Interviewer: What chemical problem does this site pose?

Designer: The target, large ribosomal subunit protein eL20 from Methanomethylophilaceae, presents strands and neighbouring helices where acidic side chains, arginines and hydrophobic residues lie close together. Our binder, an antibody Fv, has to accommodate that mixture. All structures and binding outcomes here are computed rather than measured.

Interviewer: The target sequence is: MKAFRITGTYANPRKRQDFSIEMSGIDEVAVREKALSTLGSKHKLKRREIEIESIVEVPRDQVQSHVVQYEIGE

The starting antibody is: VH: EVQLQQSGPELVKPGASVKVSCKASGYTDTGLAMYWVKQNHGESLEWIAYINLDTGRTFYNQKFQGKATVTLDKSSSTAFMHLNSLTSEDSAVYYCARLYSNYIFWGQGTLVTVSA VL: QAVVTQESALTTSPGETVTLTCRSSTGTVKTLRSLNWVQEKPDHLFSGLIGVSGVRQPGVPARFSGSLTGDKAVLTITGAQTEDEAIYFCALPYSRRLVFGGGTKLTVL

The two are predicted to dock like this:
């Protein structure tokens, strides 16, 4: 289980919003799906309204989210 | 391995247009940013544009708005940059660059020479 | 609007340790984590050295390392070699933009 930072934008009625989130997963494909599902549910967005710009692995000592730290088994 | 293969050098006259291609290989279907970059004669680098390789959405440096148009053929994983109304100031090496995982991967560059 | 600054030129000798720096006008620890180091060798050959979060690209010699100190990103070459003579750029992905420093010309005599 690895930590990732996912960045991108999503549609908002007034203007597109930037996002940057940390997520755990086995690889970039898994965290992309997890990010799309989470953002879609949280913000009531269709997948085409969410744009992923980057998915970057985060070293264990650089993880900021306590939830992600717990999930990767610190 | 992620690789970016650009089209070959172009020698064109003022007022002409050029289309530079950048084919990405060795990547999966993750949404990732691609950048277009100009290297000026003095070796400084300028960002021209961004394109999302998943959605085709673009974002331009205001300086290059109207000059550059970037498009994506997703089926071939090939992005294109069209430069119009060329002048001698547009003579440069042009790069595509892509952030994939933790790394920026660079194309080999495309020399564009605008000569009367 | 982000501005990235670098030393314009540095000179070192084979075997010496040299440090190159990048400072961003909007630099925070979070922002600088995304900063990349890129080497340009003669004939416009660009090669990535240090990626996001200070990760060395595969195939890059271990003498190259990246770190963050306060508001700066630092590239260290431990035991410089003559083939390290090149121009070194920092590149910062920021809000769909890619912001470059002016480049540092490293001479190895």
């Amino acid at each position: 289980m690895k930590a990732f930072r996912i960045t991108g934008t999503y549609a908002n009625p007034r203007k597109r919003q930037d996002f940057s989130i940390e997520m755990s997963g086995i690889d970039e494909v898994a965290v992309r799906e997890k990010a799309l599902s989470t953002l879609g549910s949280k913000h009531k967005l269709k997948r085409r309204e969410i744009e992923i710009e980057s998915i970057v692995e985060v070293p264990r000592d650089q993880v900021q989210s306590h939830v992600v730290q717990y999930e990767i088994g610190e | 391995e992620v690789q970016l293969q650009q089209s070959g050098p172009e020698l064109v006259k003022p007022g002409a247009s050029v289309k530079v291609s950048c084919k990405a290989s060795g990547y999966t279907d993750t949404g990732l940013a691609m950048y277009w970059v100009k290297q000026n004669h003095g070796e400084s680098l300028e960002w021209i544009a961004y394109i999302n390789l998943d959605t085709g959405r673009t974002f331009y440096n205001q300086k290059f708005q109207g000059k550059a148009t970037v498009t994506l053929d997703k089926s071939s994983s090939t992005a294109f940059m069209h430069l119009n109304s060329l002048t001698s100031e547009d003579s440069a090496v042009y790069y595509c660059a892509r952030l994939y995982s933790n790394y920026i991967f660079w194309g080999q560059g495309t020399l564009v020479t605008v000569s009367a | 609007q982000a501005v990235v600054t670098q030393e314009s030129a540095l000179t070192t000798s084979p075997g010496e340790t040299v440090t190159l720096t990048c400072r961003s006008s909007t630099g925070t620890v979070k922002t600088l984590r995304s900063l990349n180091w890129v080497q340009e060798k003669p004939d416009h050959l660009f090669s990535g050295l240090i990626g996001v979060s200070g990760v060395r690209q595969p195939g890059v010699p271990a003498r190259f390392s990246g770190s963050l100190t306060g508001d700066k990103a630092v590239l260290t070459i431990t035991g410089a070699q003559t083939e390290d003579e090149a121009i070194y750029f920092c590149a910062l992905p920021y809000s769909r933009r890619l912001v470059f420093g002016g480049g540092t010309k490293l001479t190895v005599l």

Designer: H: and L: mark the antibody's heavy and light chains, each numbered sequentially, and target residues have no prefix. Each trial modifies the incumbent, the best design so far.

Interviewer: Would you expect Y to R at position H:50 to loosen the binder's hold?

Designer: Yes, the predicted hold loosens greatly. H:Y50, in CDR-H2, rests against target E53, and with arginine no reliable binding pose emerges. The ring's packing may matter more than an opposite charge.

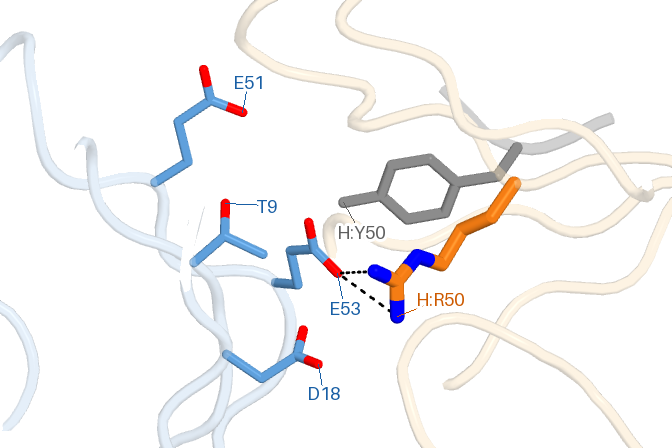
Y to R at H:50 is shown near target E51 and E53, with the old side chain gray, the new orange and target residues blue. The close-ups each come from a single predicted structure, whose polar contacts are dashed; some don't hold up in repeat predictions, and the text doesn't count them.

Interviewer: Does L to R at position H:99 weaken the interaction?

Designer: No, it is predicted to tighten, making this the incumbent. In CDR-H3, leucine grazes S54, while arginine grazes both S54 and V56. H:L32 also gains packing against I52, though these small changes hardly explain the improvement.

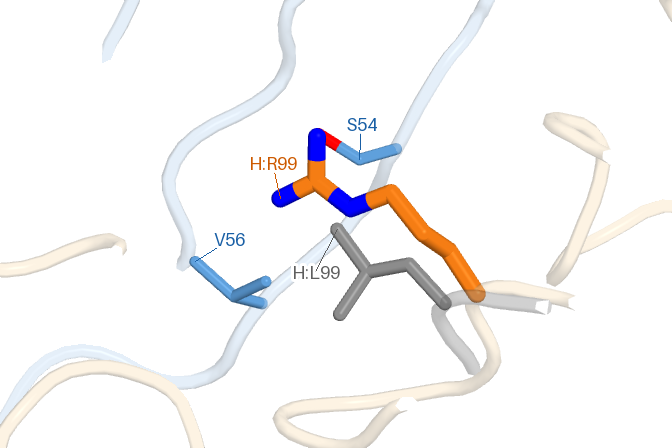
L to R at H:99 is shown beside target S54 and V56.

Interviewer: Does R to A at H:57, with N to V at H:102, raise, lower or preserve binding?

Designer: It lowers predicted binding. Alanine gives up a salt bridge to E51, while valine loses packing against V56 and a hydrogen bond to the E57 backbone. The pose also shifts, and neither mutation can be blamed alone.

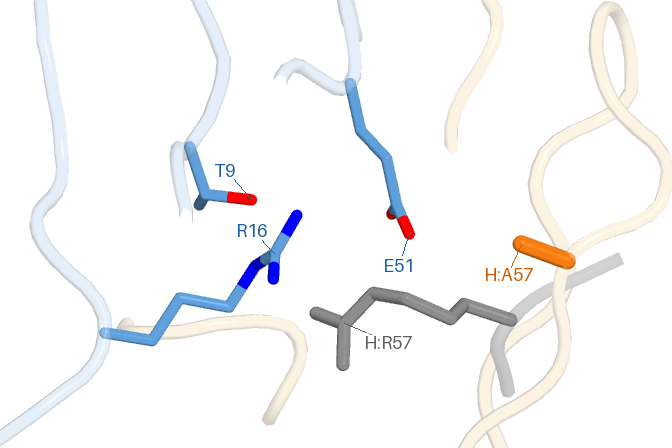
R to A at H:57 is shown with target T9, R16 and E51.

Interviewer: Would you expect D to L at H:29 to loosen the hold?

Designer: Yes, the modelled hold loosens. This CDR-H1 aspartate has no lasting target contact, whereas leucine lies against R32, and H:R99 gains a hydrogen bond to S54. Those added contacts leave the decline unexplained.

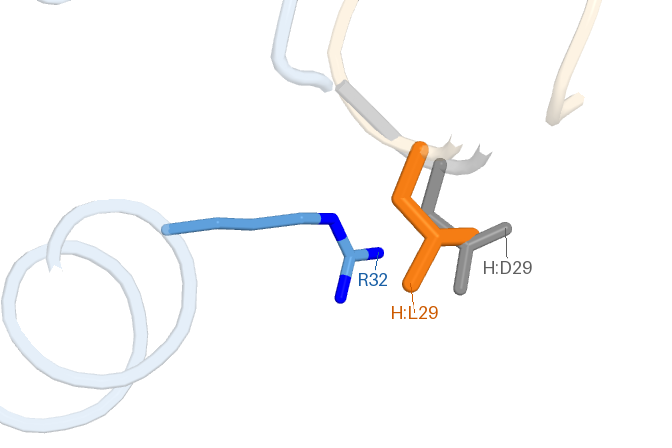
D to L at H:29 is shown near target R32.

Interviewer: Does S to E at L:53, with V to K at L:55, weaken the interaction?

Designer: No, the predicted interaction tightens, and both CDR-L2 mutations join the incumbent. L:E53 stays against P59 and trades serine's hydrogen bond to Q62 for a salt bridge to R5. L:K55 pairs with E57, where valine made no stable contact. Charge matching probably helps, but their contributions cannot be separated.

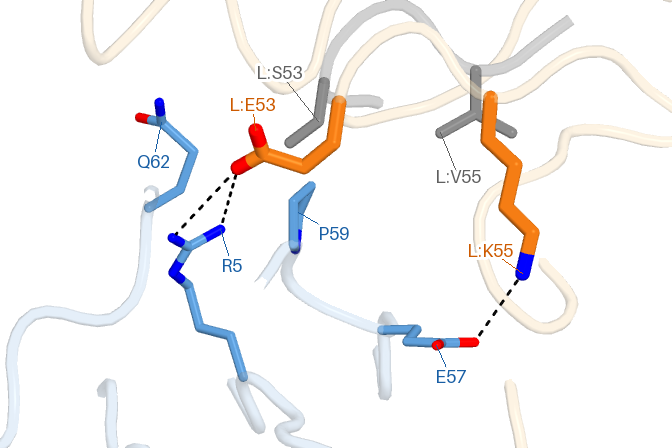
S to E at L:53 and V to K at L:55 are shown with target R5, E57, P59 and Q62.

Interviewer: Does E to N at L:53, with R to F at L:96, raise, lower or preserve binding?

Designer: It lowers predicted binding sharply, leaving no dependable pose. L:E53 forms a salt bridge with R5, and L:R96, in CDR-L3, bridges to D18 and E53. Neutral replacements cannot keep those pairs, and either loss could be responsible.

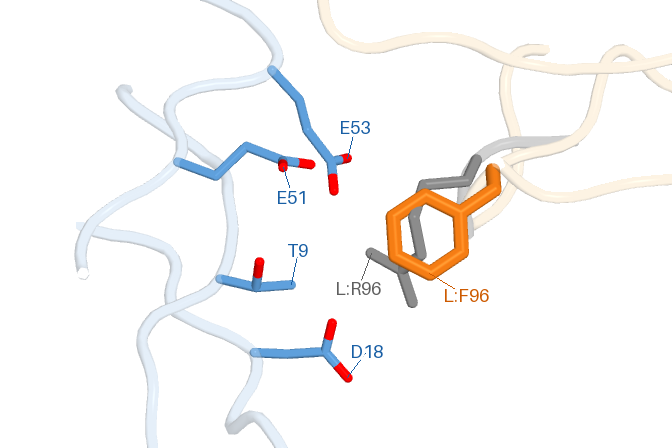
R to F at L:96 is overlaid on the incumbent's pose near target D18 and E53.

Interviewer: Would you expect D to S at H:29 to loosen the hold?

Designer: Yes, it is predicted to loosen. Aspartate now brushes R32, serine makes no persistent contact, and elsewhere the bridge from L:E53 to R5 disappears. Since leucine also fares worse, the aspartate may offer longer-range attraction or support the loop's shape.

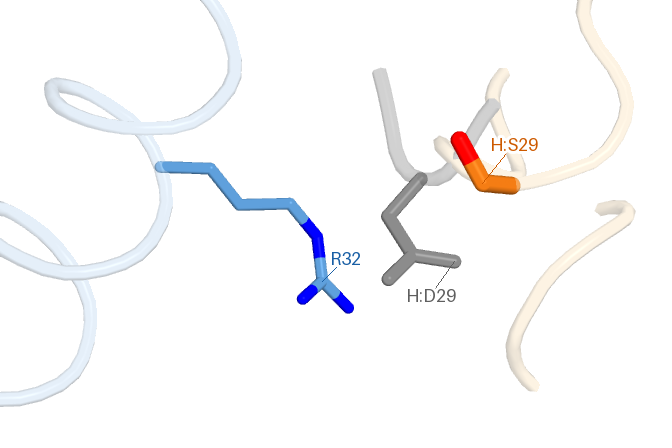
D to S at H:29 is shown near target R32.

Interviewer: Does N to D at H:52, with N to Q at H:102, weaken the interaction?

Designer: Yes, the computed interaction weakens greatly, with no credible pose. H:N52 hydrogen bonds to the backbone of I52, and H:N102 to that of E57. Aspartate would remove a donor and put negative charge beside E51, while glutamine might overreach. Either could contribute.

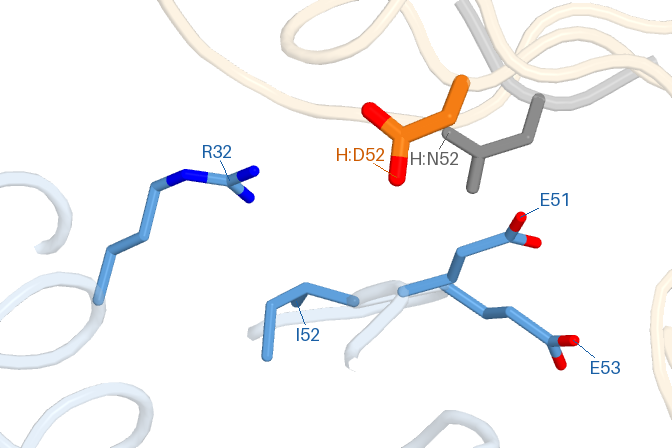
N to D at H:52 is shown with target E51, I52 and E53.

Interviewer: Does N to Y at H:52 raise, lower or preserve binding?

Designer: It lowers predicted binding severely, and again the pose is uncertain. Asparagine fits against E51 while bonding to the I52 backbone, an arrangement that a bulky ring probably cannot reproduce.

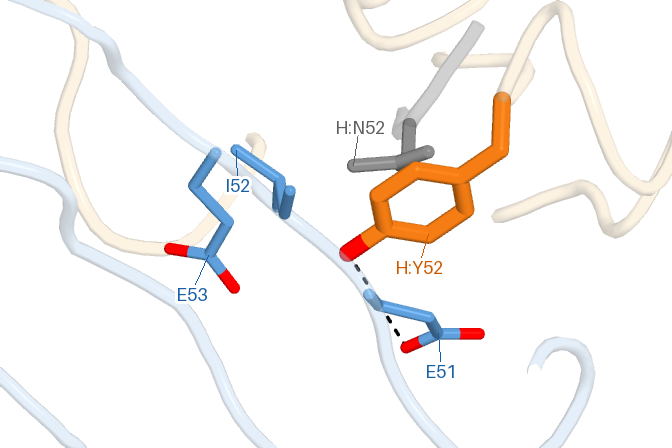
N to Y at H:52 is shown with target E51, I52 and E53.

Interviewer: Would you expect R to H at H:99 to loosen the hold?

Designer: Yes, the predicted hold is far looser. Both side chains only skim S54 and V56, so the contacts give no explanation. Histidine is shorter and mostly neutral, which suggests that reach or charge matters.

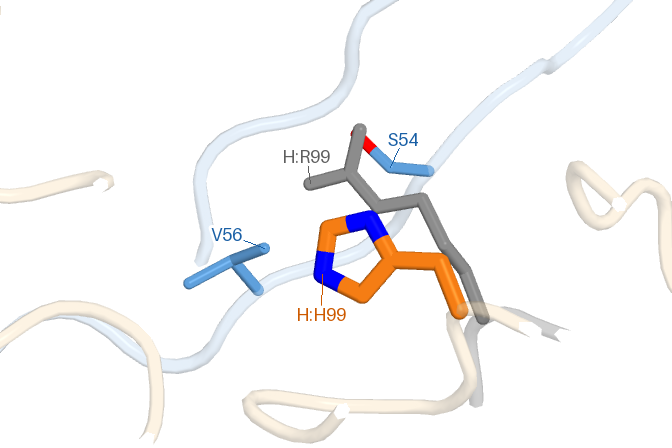
R to H at H:99 is shown beside target S54 and V56.

Interviewer: Does Y to F at H:50 weaken the interaction?

Designer: Yes, it weakens the modelled interaction. Phenylalanine keeps the ring against E53 but lacks the hydroxyl that bonds to E51 in the incumbent. E51 also loses packing from H:N52 and a hydrogen bond from H:T55, so the hydroxyl may organize this cluster.

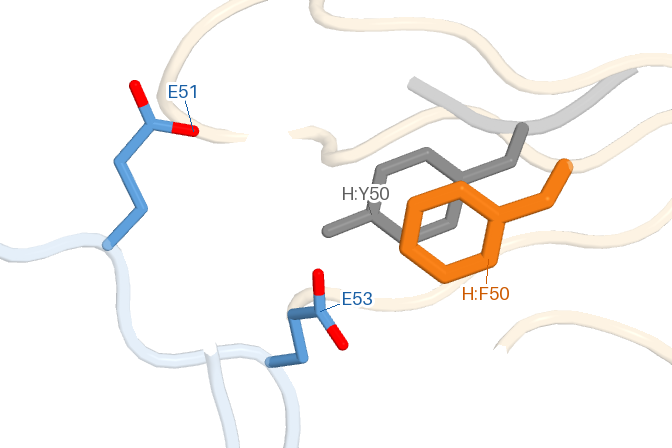
Y to F at H:50 is shown with target E51 and E53.

Interviewer: Does R to N at H:57 raise, lower or preserve binding?

Designer: It roughly preserves predicted binding, so the incumbent stays. Arginine forms a salt bridge with E51 but sits near the similarly charged R16. Asparagine instead hydrogen bonds to E51 and the R48 backbone. Elsewhere, L:S95 gains a bond to D18, while H:T55 releases E51 and H:S101 releases E28. The gains and losses appear to balance.

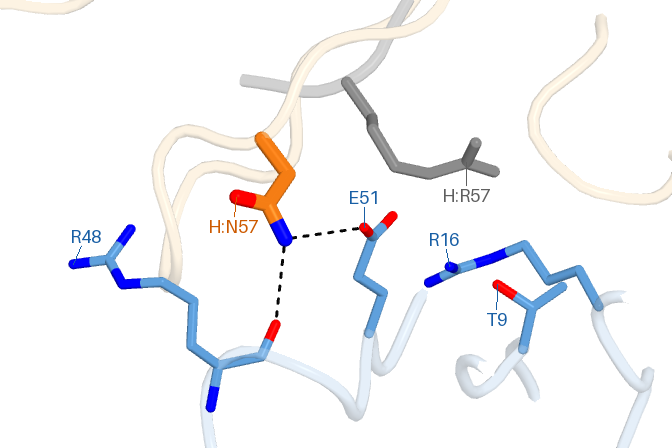
R to N at H:57 is shown with target R16, R48 and E51.

Interviewer: Would you expect R to Q at H:99 to loosen the hold?

Designer: Yes, the computed hold loosens. Glutamine brushes S54 and V56 just as arginine does. H:N52 gains a hydrogen bond to E51, but L:E53 loses its bridge to R5, so the cost may be indirect.

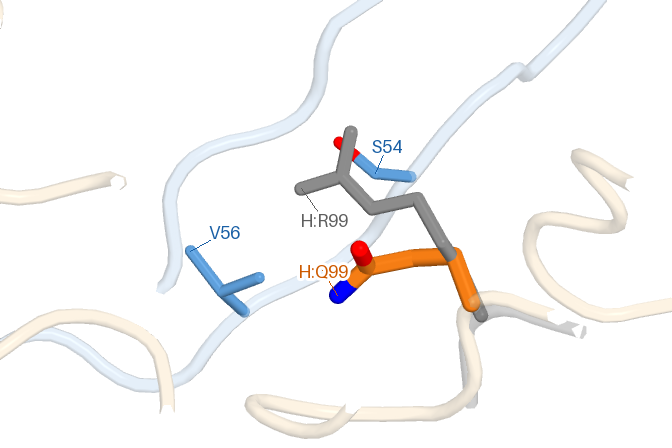
R to Q at H:99 is shown beside target S54 and V56.

Interviewer: Does the reversion, R to L at H:99, weaken the interaction?

Designer: Yes, the predicted weakening is large. Leucine packs more closely against S54 than arginine does, but H:Y50 loses its bond to E51. Arginine outperforms histidine, glutamine and leucine, perhaps because its positive charge suits the nearby acidic strand.

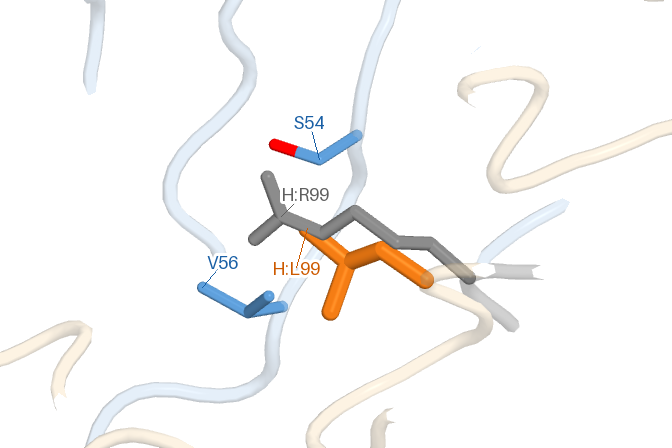
R to L at H:99 is shown beside target S54 and V56.

Interviewer: Does S to D at L:34 raise, lower or preserve binding?

Designer: It raises predicted binding and joins the incumbent. This CDR-L1 serine has no regular target partner, whereas aspartate forms a salt bridge with R5. L:R33 also settles against R5, and H:R99 against S54. A second acid beside R5 plausibly offsets repulsion from L:R33.

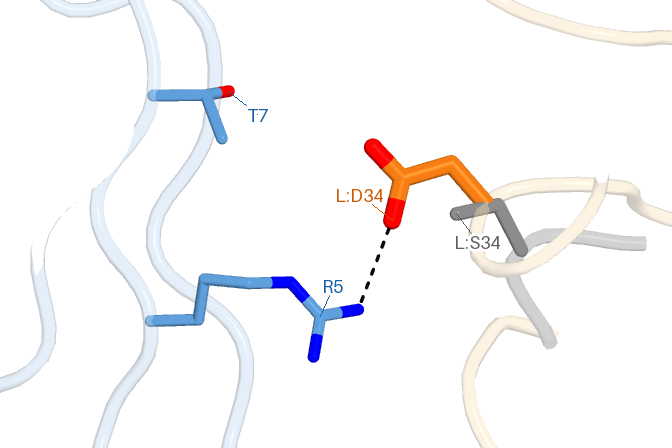
S to D at L:34 is shown with target R5 and T7.

Interviewer: Would you expect D to V at H:54 to loosen the hold?

Designer: Yes, it loosens in the prediction. This CDR-H2 aspartate lies against R32 in a salt bridge, while valine scarcely reaches it. Packing of H:A33 against E53 and H:R99 against S54 also goes. The lost charge pair is the likely cause.

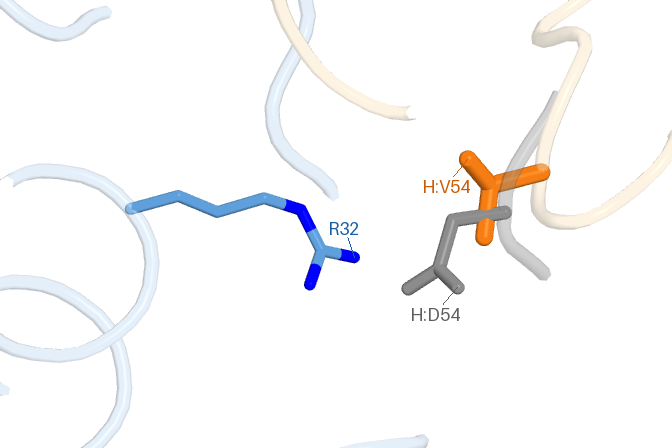
D to V at H:54 is shown near target R32.

Interviewer: Does L to I at H:32 weaken the interaction?

Designer: Yes, it is predicted to weaken. This CDR-H1 leucine lies along I52, E53, S54 and I55, whereas isoleucine only grazes E53, and H:R99 loses its packing against S54. Branching nearer the backbone probably spoils the fit.

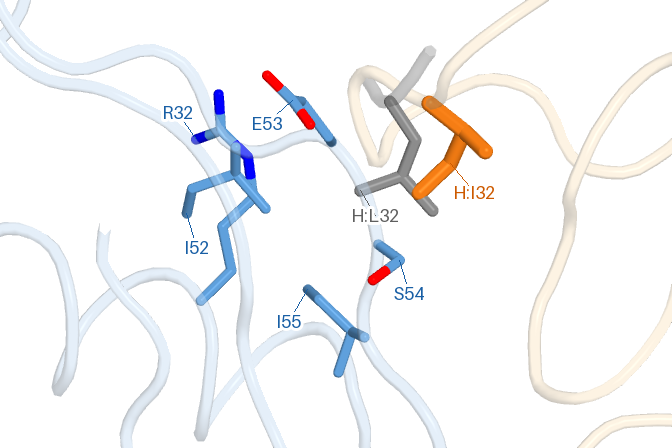
L to I at H:32 is shown with target I52, E53, S54 and I55.

Interviewer: Which design is best overall?

Designer: The incumbent carrying L to R at H:99, S to D at L:34, S to E at L:53 and V to K at L:55. It is predicted to bind far better than the starting antibody, with a confidently modelled interface.

Its sequence is: VH: EVQLQQSGPELVKPGASVKVSCKASGYTDTGLAMYWVKQNHGESLEWIAYINLDTGRTFYNQKFQGKATVTLDKSSSTAFMHLNSLTSEDSAVYYCARRYSNYIFWGQGTLVTVSA VL: QAVVTQESALTTSPGETVTLTCRSSTGTVKTLRDLNWVQEKPDHLFSGLIGVEGKRQPGVPARFSGSLTGDKAVLTITGAQTEDEAIYFCALPYSRRLVFGGGTKLTVL

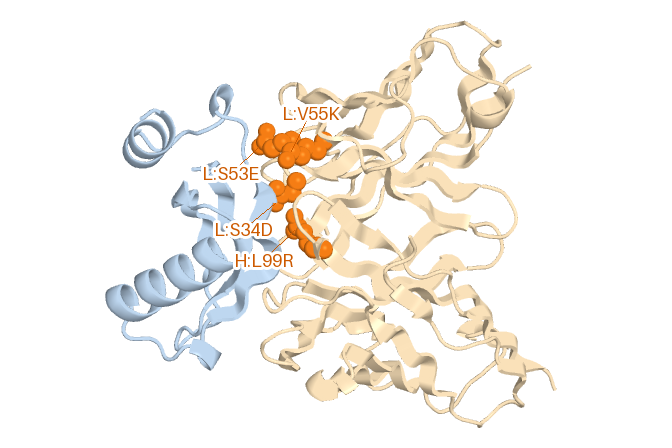
The final complex shows the target in pale blue and the binder in pale orange, with mutated side chains as orange spheres.

Interviewer: What does this target want from a binder?

Designer: The predictions favor a close fit along the strand from E51 to E57. H:A33, H:N52 and H:N102 hydrogen bond to its backbone, H:L32 supplies leucine's particular shape, and H:Y50 contributes both ring and hydroxyl.

Around that core, they favor complementary charges: acids at L:34 and L:53 for R5, aspartate at H:54 for R32, and lysine at L:55 for E57. Arginine at L:96 ends up against T9 and E53, although it, L:53, L:55 and H:102 are tested only in paired mutations. Arginine at H:99 and aspartate at H:29 are preferred despite sparse contact, while H:57 accepts arginine or asparagine as a partner for E51.

The predictions argue against adding bulk at H:52, removing the ring or hydroxyl at H:50, and replacing the acids near R32 with hydrophobic residues. Even a conservative swap, such as isoleucine at H:32, can cost predicted binding.